User: The target is TsaB, the dimerization subunit of a tRNA threonylcarbamoyltransferase complex, from a Candidatus Saccharibacteria bacterium. The site is a patch of helices and neighbouring loops, and the binder is an antibody Fv.

Target sequence: MNILAIRTDKPEAELYAYKDKVELGQLKWQAHLKLSGTIHQKIEEILNKSSISLSELGGIVVFEGPGSFTGLRIGITVANALAYAQAIPVVACAGDDWLNEGIDRLASGNNDKIAKPEYGAPPHITQPRK

Starting binder: VH: QVQLVQSGAEVKKPGSSVKVSCKASGYTSTSYSISWVRQAPGQGLEYLGYILPYPGITNYNEKFKGRVTITADKSTSTAYMELSSLRSEDTAVYYCARQDVGSANSPPRMVWGQGTMVTVSS VL: DVVMTQSPLSLPVTLGQPASISCRSSQSFEELKLFSVVNWFQQRPGQSPRRLIYKESNRDSGVPDRFSGSGSGTDFTLKISRVEAEDVGVYYCMQINFFLSTFGQGTKLEIK

Structure prediction before any mutation:
Amino acid sequence: MNILAIRTDKPEAELYAYKDKVELGQLKWQAHLKLSGTIHQKIEEILNKSSISLSELGGIVVFEGPGSFTGLRIGITVANALAYAQAIPVVACAGDDWLNEGIDRLASGNNDKIAKPEYGAPPHITQPRK
Amino acid sequence: QVQLVQSGAEVKKPGSSVKVSCKASGYTSTSYSISWVRQAPGQGLEYLGYILPYPGITNYNEKFKGRVTITADKSTSTAYMELSSLRSEDTAVYYCARQDVGSANSPPRMVWGQGTMVTVSS
Amino acid sequence: DVVMTQSPLSLPVTLGQPASISCRSSQSFEELKLFSVVNWFQQRPGQSPRRLIYKESNRDSGVPDRFSGSGSGTDFTLKISRVEAEDVGVYYCMQINFFLSTFGQGTKLEIK
């Protein structure tokens, strides 16, 4: 399974390409306020560098936090939009072992453990009243 | 037994709003999208937008981006499409469609609701 | 804006004969900075649409193998190897993009 991993919790954004548990490449860049304008091109770049066509992508791992609310939201949006277009699984994981956990969930086919968003500690950001 | 059931037909006056519901049953996955599509009488399919209920991301057709709002209530497995400032040309059947993304053990699957007729008449 | 143009718009076919429907995008996928795919849908008379093909060439579950999809760049094709009476309806291509999704105009398939 060819896997794209996306992490955007900090100004430095991170992408990883895997085939099963073998890392094929990684790409990090200083995205800052330009994340939404750069992430699509960086995804093309890492897939190209790793010799994976977009049609060969089998799953996505996305880091869900903790971290920057705006950065995480952009990364999760792109991950989910790509999964929607490619009709492939996406798993959201948190913590230091997020990447290995995500790869294991994709390999097992377990959709029951789709993680909830974590935007720091306290666990819930209350939406404004409307 | 996977199905989408939409709310019933509506008759509306120009300038009002309509909110169509789309309730999913028989699903166990939380990784999915809900798309909204309409079809005016005798016309083709027209895309309105989608929602990814996790994390609540929407995408709208620019033609409707001032007037359409798509939401989801994960606790009831129900998506909603609200169209405001209705015009006679908004008379159409409105469909919801759900895609459950694939996994290592399960291919992707798409199911459509039965459609909701919305009639806008002066 | 991306426009998806189908050809033909009306397709009368003799039962048991092949059918081919073309869909052309106004922009090349390689020229788009956003990742995108083309799906195909069938709508039988009086019914909701049904997806036939996803990601250019993958048949959806329960779709007969007489349906096939192909194409890349700007040109996409849906083929039916042998048309059956149940295939009557309207066929749509759809381009899905990160920020833009667009249906073609539809192709009405009828039995002669």

Reply: All structures and outcomes here are computed, so experiments might show different effects on binding. Numbering is sequential along each chain. HC and LC mark the binder's heavy and light chains, and unprefixed residues are the target's. Each design is compared with the parent sequence, the best so far.

User: What does HC T30H+S33W do?

Reply: HC T30 grazes N111, and HC S33 rests against Y84. The design is level by the score, so the parent sequence stays. In a shifted pose, HC H30 meets D112 and I114, while HC W33 hydrogen-bonds to N80 and covers A83 and Y84. The added contacts bring no evident benefit.

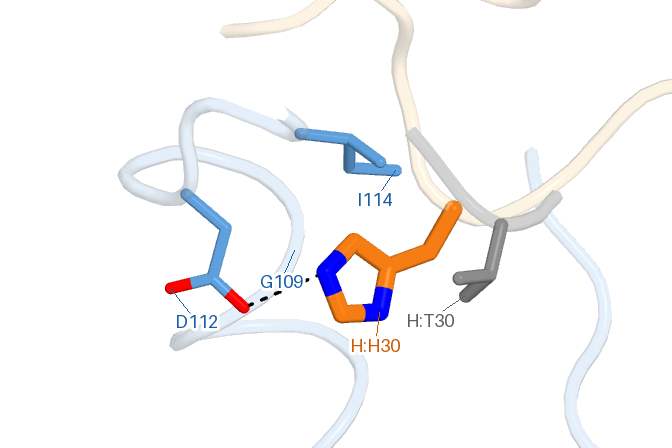
HC T30H near G109, D112 and I114, with the old binder overlaid on the new pose, the old side chain gray, the new orange and target residues blue. Dashes in these pictures mark polar contacts in a single prediction; some don't hold up in repeat predictions, and the text doesn't count them.

User: How about HC Y54I+G102F?

Reply: HC Y54 brushes A92, and HC G102 brushes A87 and P89. This design is far inferior by the score and has no reliable pose. Phenylalanine may be too bulky for that part of CDR-H3, though losing the tyrosine could also matter.

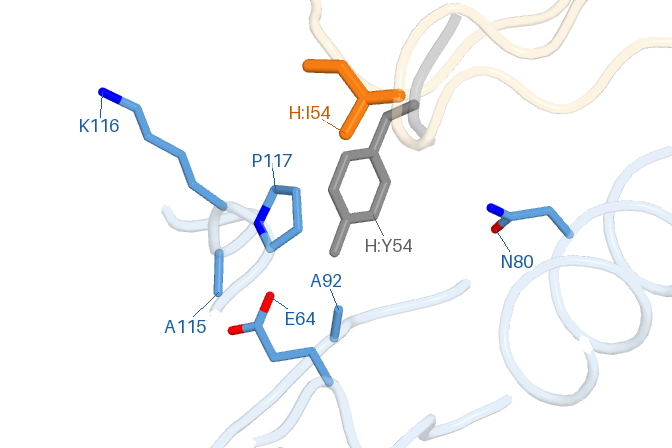
HC Y54I overlaid on the earlier pose, near N80, A92 and K116.

User: And HC S33T + LC V37L?

Reply: HC S33 contacts Y84, and LC V37 contacts A85. The result is inferior by the score, and the binder cannot be placed confidently. Leucine may crowd the helix at A85, but its effect is not isolated.

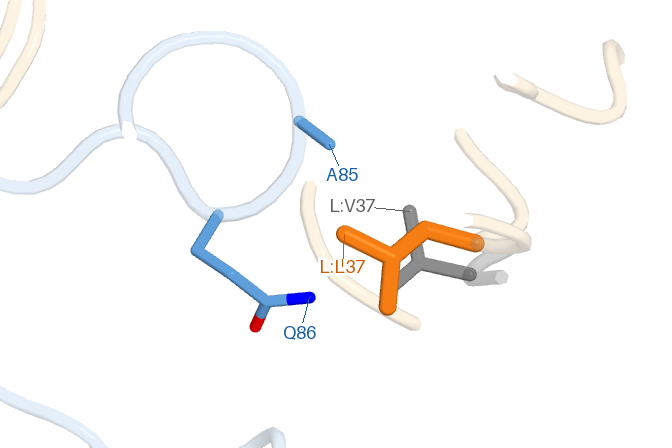
LC V37L beside A85 and Q86.

User: What happens with HC S31N + LC F35Y+F98P?

Reply: HC S31 has no stable contact, LC F35 lies against L82, and LC F98 against H40 and A81. The design is superior by the score and becomes the parent sequence.

The pose moves, and HC N31 meets P89 and hydrogen-bonds to the V90 backbone. LC Y35 covers H40, A81 and L82 and bonds to H40, while LC P98 sits on A81, Y84 and A85. HC S35 loses its bond to Y84. Tyrosine plausibly suits this patch by offering a ring to the nonpolar residues and a hydroxyl to the histidine, although any of the substitutions may contribute.

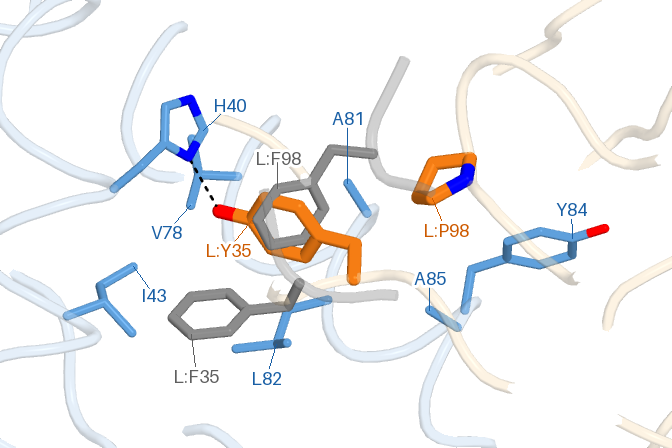
LC F35Y+F98P among H40, A81, L82, Y84 and A85.

User: What about HC Q99R+S103T?

Reply: HC Q99 now only skims Y84 and A87, and HC S103 skims M1, G109 and N111. By the score this pair is far superior, and both are carried forward.

HC R99 lies against Y84 and hydrogen-bonds to its backbone, whereas HC T103 still makes only faint contact. Arginine's long side chain ends in hydrogen-bond donors, which suit the exposed carbonyls near a helix end. That makes it the likelier contributor, though it is not tested alone.

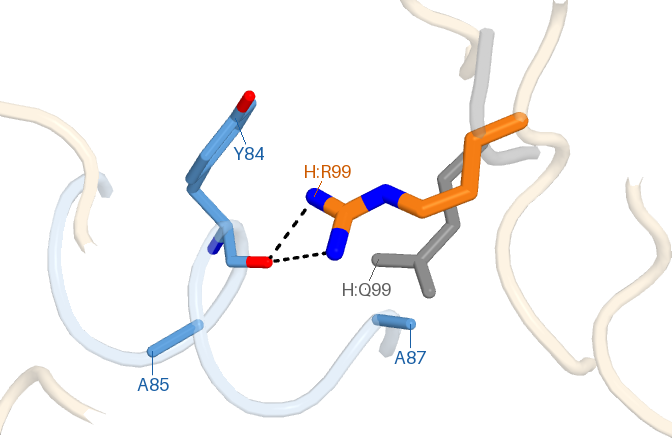
HC Q99R beside Y84, A85 and A87.

User: How does HC S29D+G102A+N105D fare?

Reply: HC S29 has no lasting contact, HC G102 bonds backbone to backbone with A87, and HC N105 bonds to the S108 backbone. The score is essentially unchanged, as is the parent sequence. HC A102 keeps the A87 bond, and neither aspartate engages the target. Apparently a methyl group fits here, and the S108 bond is dispensable.

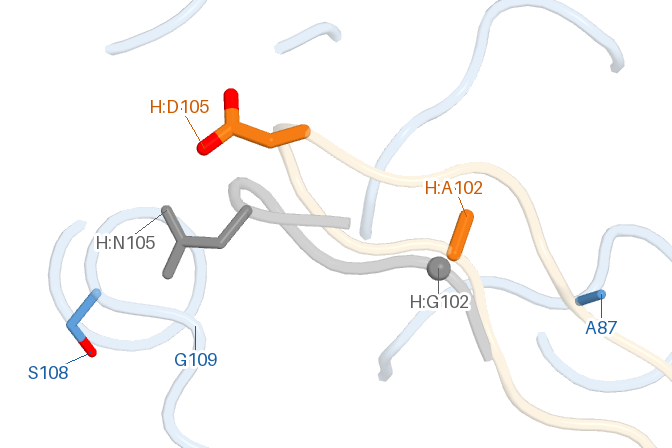
HC G102A+N105D near A87, S108 and G109.

User: And LC Y35V+K55F?

Reply: LC Y35 bonds to H40 and also touches A81, L82 and I125, while LC K55 bonds to the backbones of S55 and Q86. The design is far inferior by the score, with no dependable pose. Neither new side chain can form hydrogen bonds, and valine lacks the ring's reach, so both may hurt.

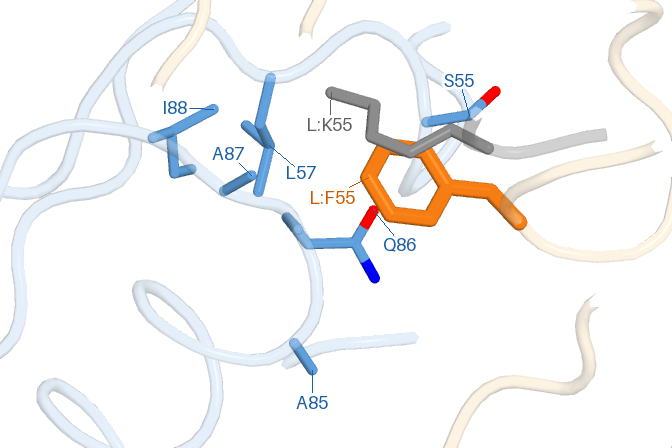
LC K55F near S55, L57 and Q86.

User: What does HC I57T + LC F29I do?

Reply: HC I57 grazes E118, and LC F29 grazes R129. The design roughly ties by the score and is not adopted. Neither replacement holds a contact, which suggests that these positions are peripheral.

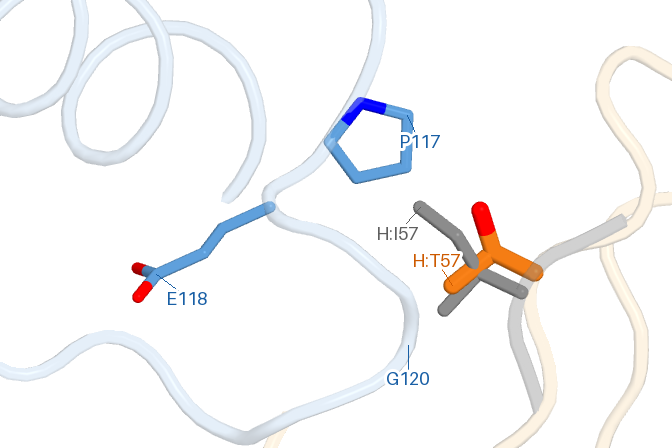
HC I57T near P117, E118 and G120.

User: What about HC Y50V+R99K+V101I?

Reply: HC Y50 leans on Y84, HC R99 bonds to its backbone, and HC V101 spans A87, I88 and P89. By the score, the combination is far inferior. The pose shifts, HC V50 hardly reaches Y84, HC K99 has no stable contact, and HC I101 keeps only A87. Lysine retains the charge, so arginine's reach and bonding geometry may matter, but lost packing at the other positions could equally explain the drop.

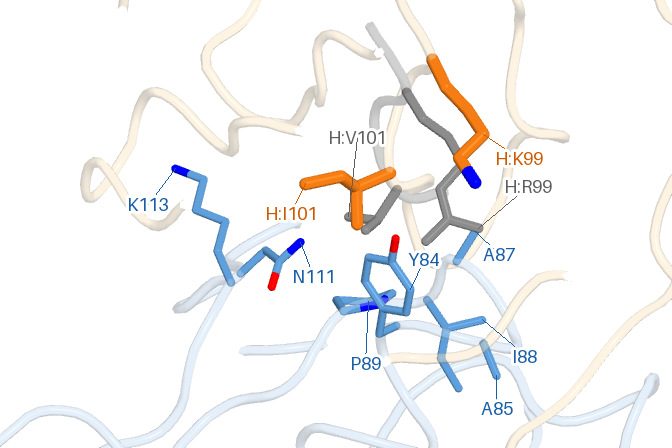
HC R99K+V101I near Y84, A85, A87, I88 and P89.

User: And HC Y50V + LC K55T?

Reply: HC Y50 contacts Y84, and LC K55 bonds to the S55 and Q86 backbones. This pair is also far inferior by the score. HC V50 only brushes Y84, and LC T55 touches S55 without either bond. Both replacements seem too short for their predecessors' roles.

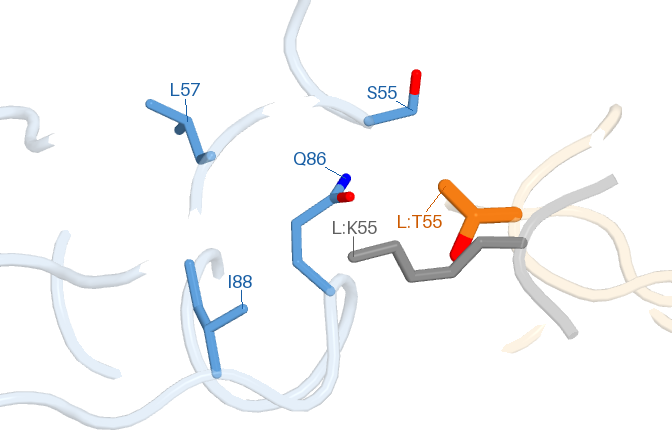
LC K55T near S55, L57, Q86 and I88.

User: How does HC S33E+S35P compare?

Reply: Both serines lightly touch Y84. The design is comparable by the score, so the parent sequence stands. In an altered pose, HC E33 hydrogen-bonds to Y84 and HC P35 holds no contact. HC L52 and HC R99 stop packing against Y84, perhaps cancelling the gain.

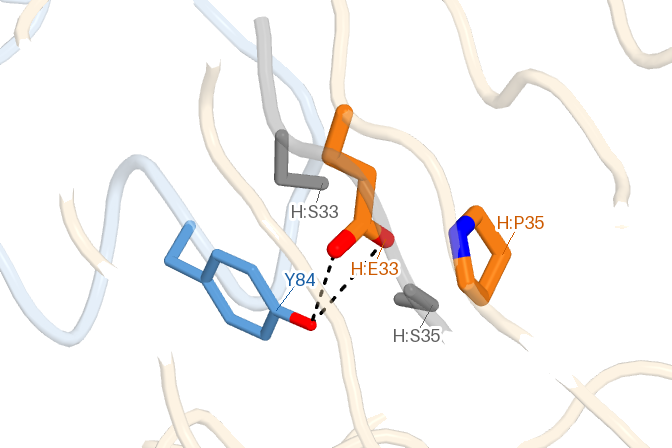
HC S33E+S35P beside Y84.

User: What happens with LC Y35G+F99W?

Reply: LC Y35 covers H40, A81, L82 and I125, and LC F99 meets A81, P122 and I125. The outcome is far inferior by the score. As the pose moves, LC G35 merely grazes L54, while LC W99 reaches I125, Q127 and P128 and bonds to the T126 backbone. Those contacts near the target's C-terminus probably cannot replace the tyrosine's fit against the helices.

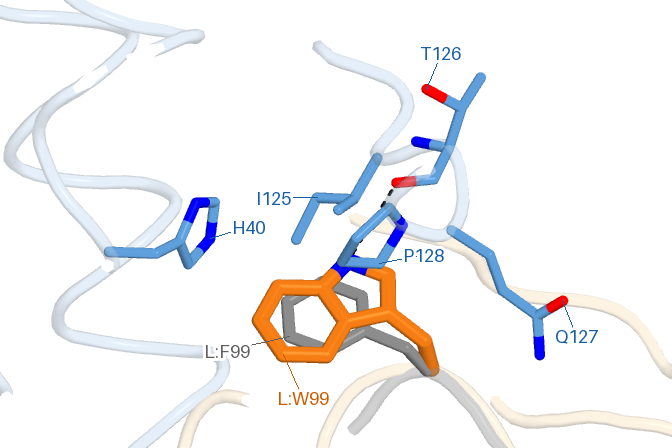
LC F99W near I125, T126, Q127 and P128, with the old binder overlaid on the new pose.

User: And HC S29Y+G102L + LC E31W?

Reply: HC S29 has no stable partner, HC G102 shares a backbone bond with A87, and LC E31 touches I125. The design is far inferior by the score, and no trustworthy pose emerges. Crowding at HC position 102 would fit both the earlier phenylalanine result and the tolerance of alanine, but the other substitutions remain suspects.

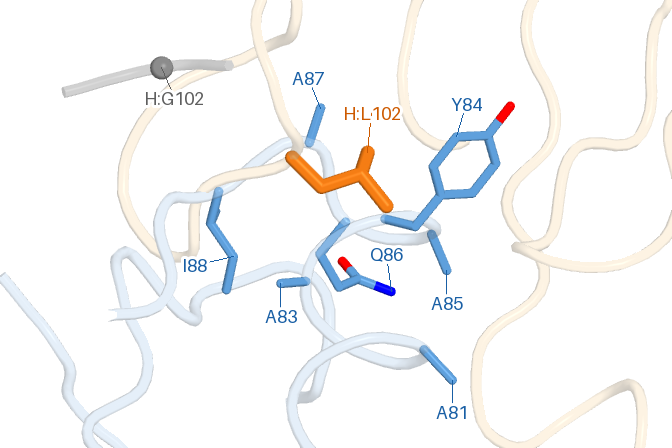
HC G102L overlaid on the earlier pose, near Y84, A85, Q86 and A87.

User: What about HC P108I + LC V37W?

Reply: HC P108 skims A87, and LC V37 sits on A85. By the score, this design is far inferior. Yet HC I108 packs against A87, and LC W37 reaches L54 and S55 and bonds to Q86 and the A85 backbone. The pose shifts, and LC K55 loses its S55 bond. As with leucine earlier, extra bulk at LC position 37 may disturb the surrounding fit.

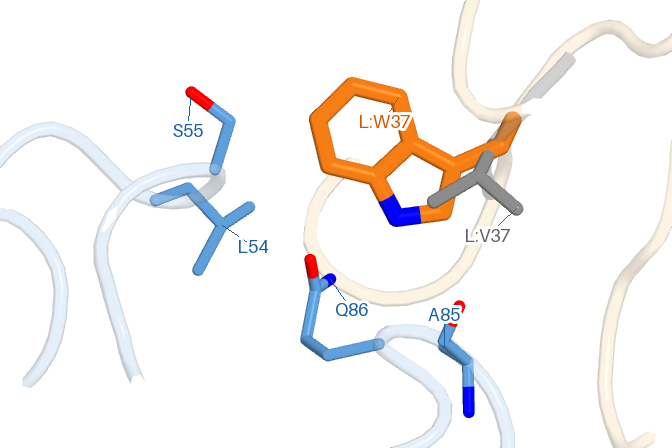
LC V37W among L54, S55, A85 and Q86.

User: How does HC S35W + LC N97S fare?

Reply: Both original residues make only glancing contact with Y84. The design is superior by the score and becomes the parent sequence.

HC W35 hydrogen-bonds to Y84, while LC S97 remains marginal. HC R99 gives up packing against Y84 but adds a bond to the A85 backbone, LC L34 gains I43, and LC Y35 gains V78. Tryptophan probably spans a gap that serine no longer bridges, although the LC substitution may help too.

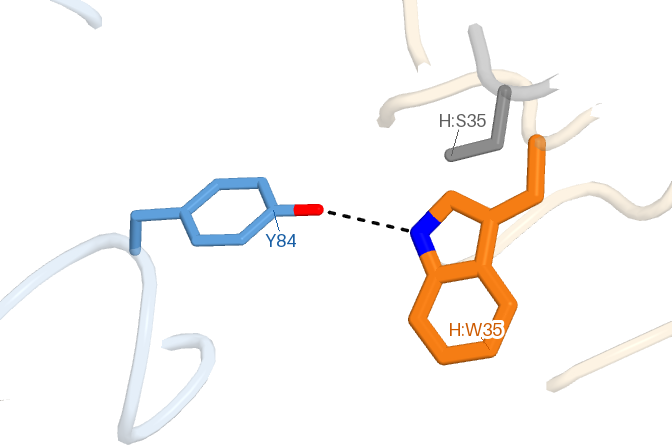
HC S35W beside Y84.

User: And HC N105Y + LC P98F?

Reply: HC N105 bonds to the S108 backbone, and LC P98 rests on A81 and Y84. The score hardly moves, so neither substitution is kept. In a shifted pose, HC Y105 holds no contact, while LC F98 covers N80, A81, Y84 and I114. Restoring phenylalanine without a net loss suggests that proline is not essential there.

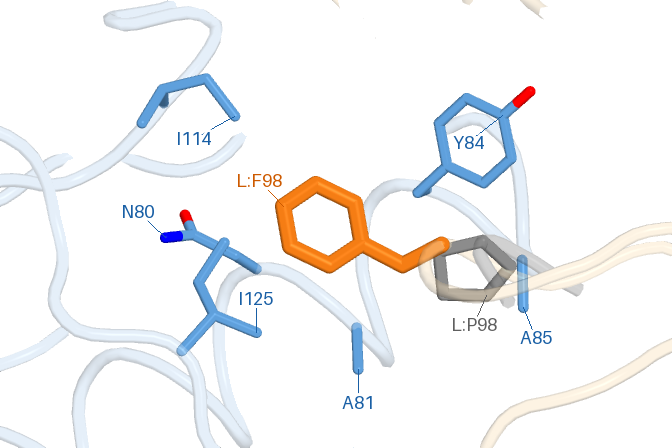
LC P98F near N80, A81, Y84 and I114.

User: What does HC T30Y+R99Y do?

Reply: HC T30 hydrogen-bonds to K113, and HC R99 to the backbones of Y84 and A85. The design is far inferior by the score. The pose changes and those bonds vanish, leaving HC Y30 brushing N111 and D112 and HC Y99 against A87. Losing arginine's hold on the helix end is a likely cause, consistent with the lysine design, though the K113 bond may count too.

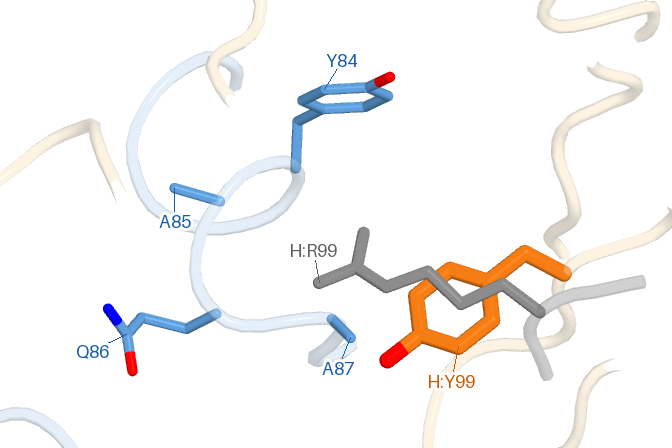
HC R99Y near Y84, A85, Q86 and A87.

User: Which design is best overall?

Reply: It carries HC S31N+S35W+Q99R+S103T + LC F35Y+N97S+F98P. It is far superior to the start by the score, and its interface is predicted with confidence.

Its sequence is: VH: QVQLVQSGAEVKKPGSSVKVSCKASGYTSTNYSIWWVRQAPGQGLEYLGYILPYPGITNYNEKFKGRVTITADKSTSTAYMELSSLRSEDTAVYYCARRDVGTANSPPRMVWGQGTMVTVSS VL: DVVMTQSPLSLPVTLGQPASISCRSSQSFEELKLYSVVNWFQQRPGQSPRRLIYKESNRDSGVPDRFSGSGSGTDFTLKISRVEAEDVGVYYCMQISPFLSTFGQGTKLEIK

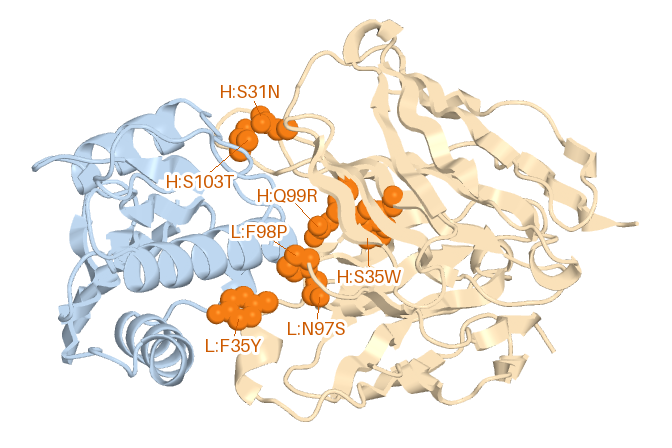
The whole final complex, with the target pale blue, the binder pale orange and side chains that differ from the start as orange spheres.

User: What does this target want from a binder?

Reply: The predictions favor surrounding the helix end at Y84, A85 and Q86. Long hydrogen-bond donors, HC R99 and LC K55, reach its backbone, while the aromatics HC W35 and HC Y50 engage Y84. LC Y35 supplies a ring and a hydroxyl for the patch formed by H40, V78, A81 and L82. Compact residues suit the close approaches: LC V37 on A85, HC V101 along A87 to P89, and glycine or alanine at HC position 102.

The predictions disfavor bulk at HC position 102 or LC position 37, trimming HC Y50 or LC Y35, and replacing the long donors. These preferences are inferred from substitutions made in groups. Extra contacts alone often bring no gain, especially when the central hydrogen bonds are lost.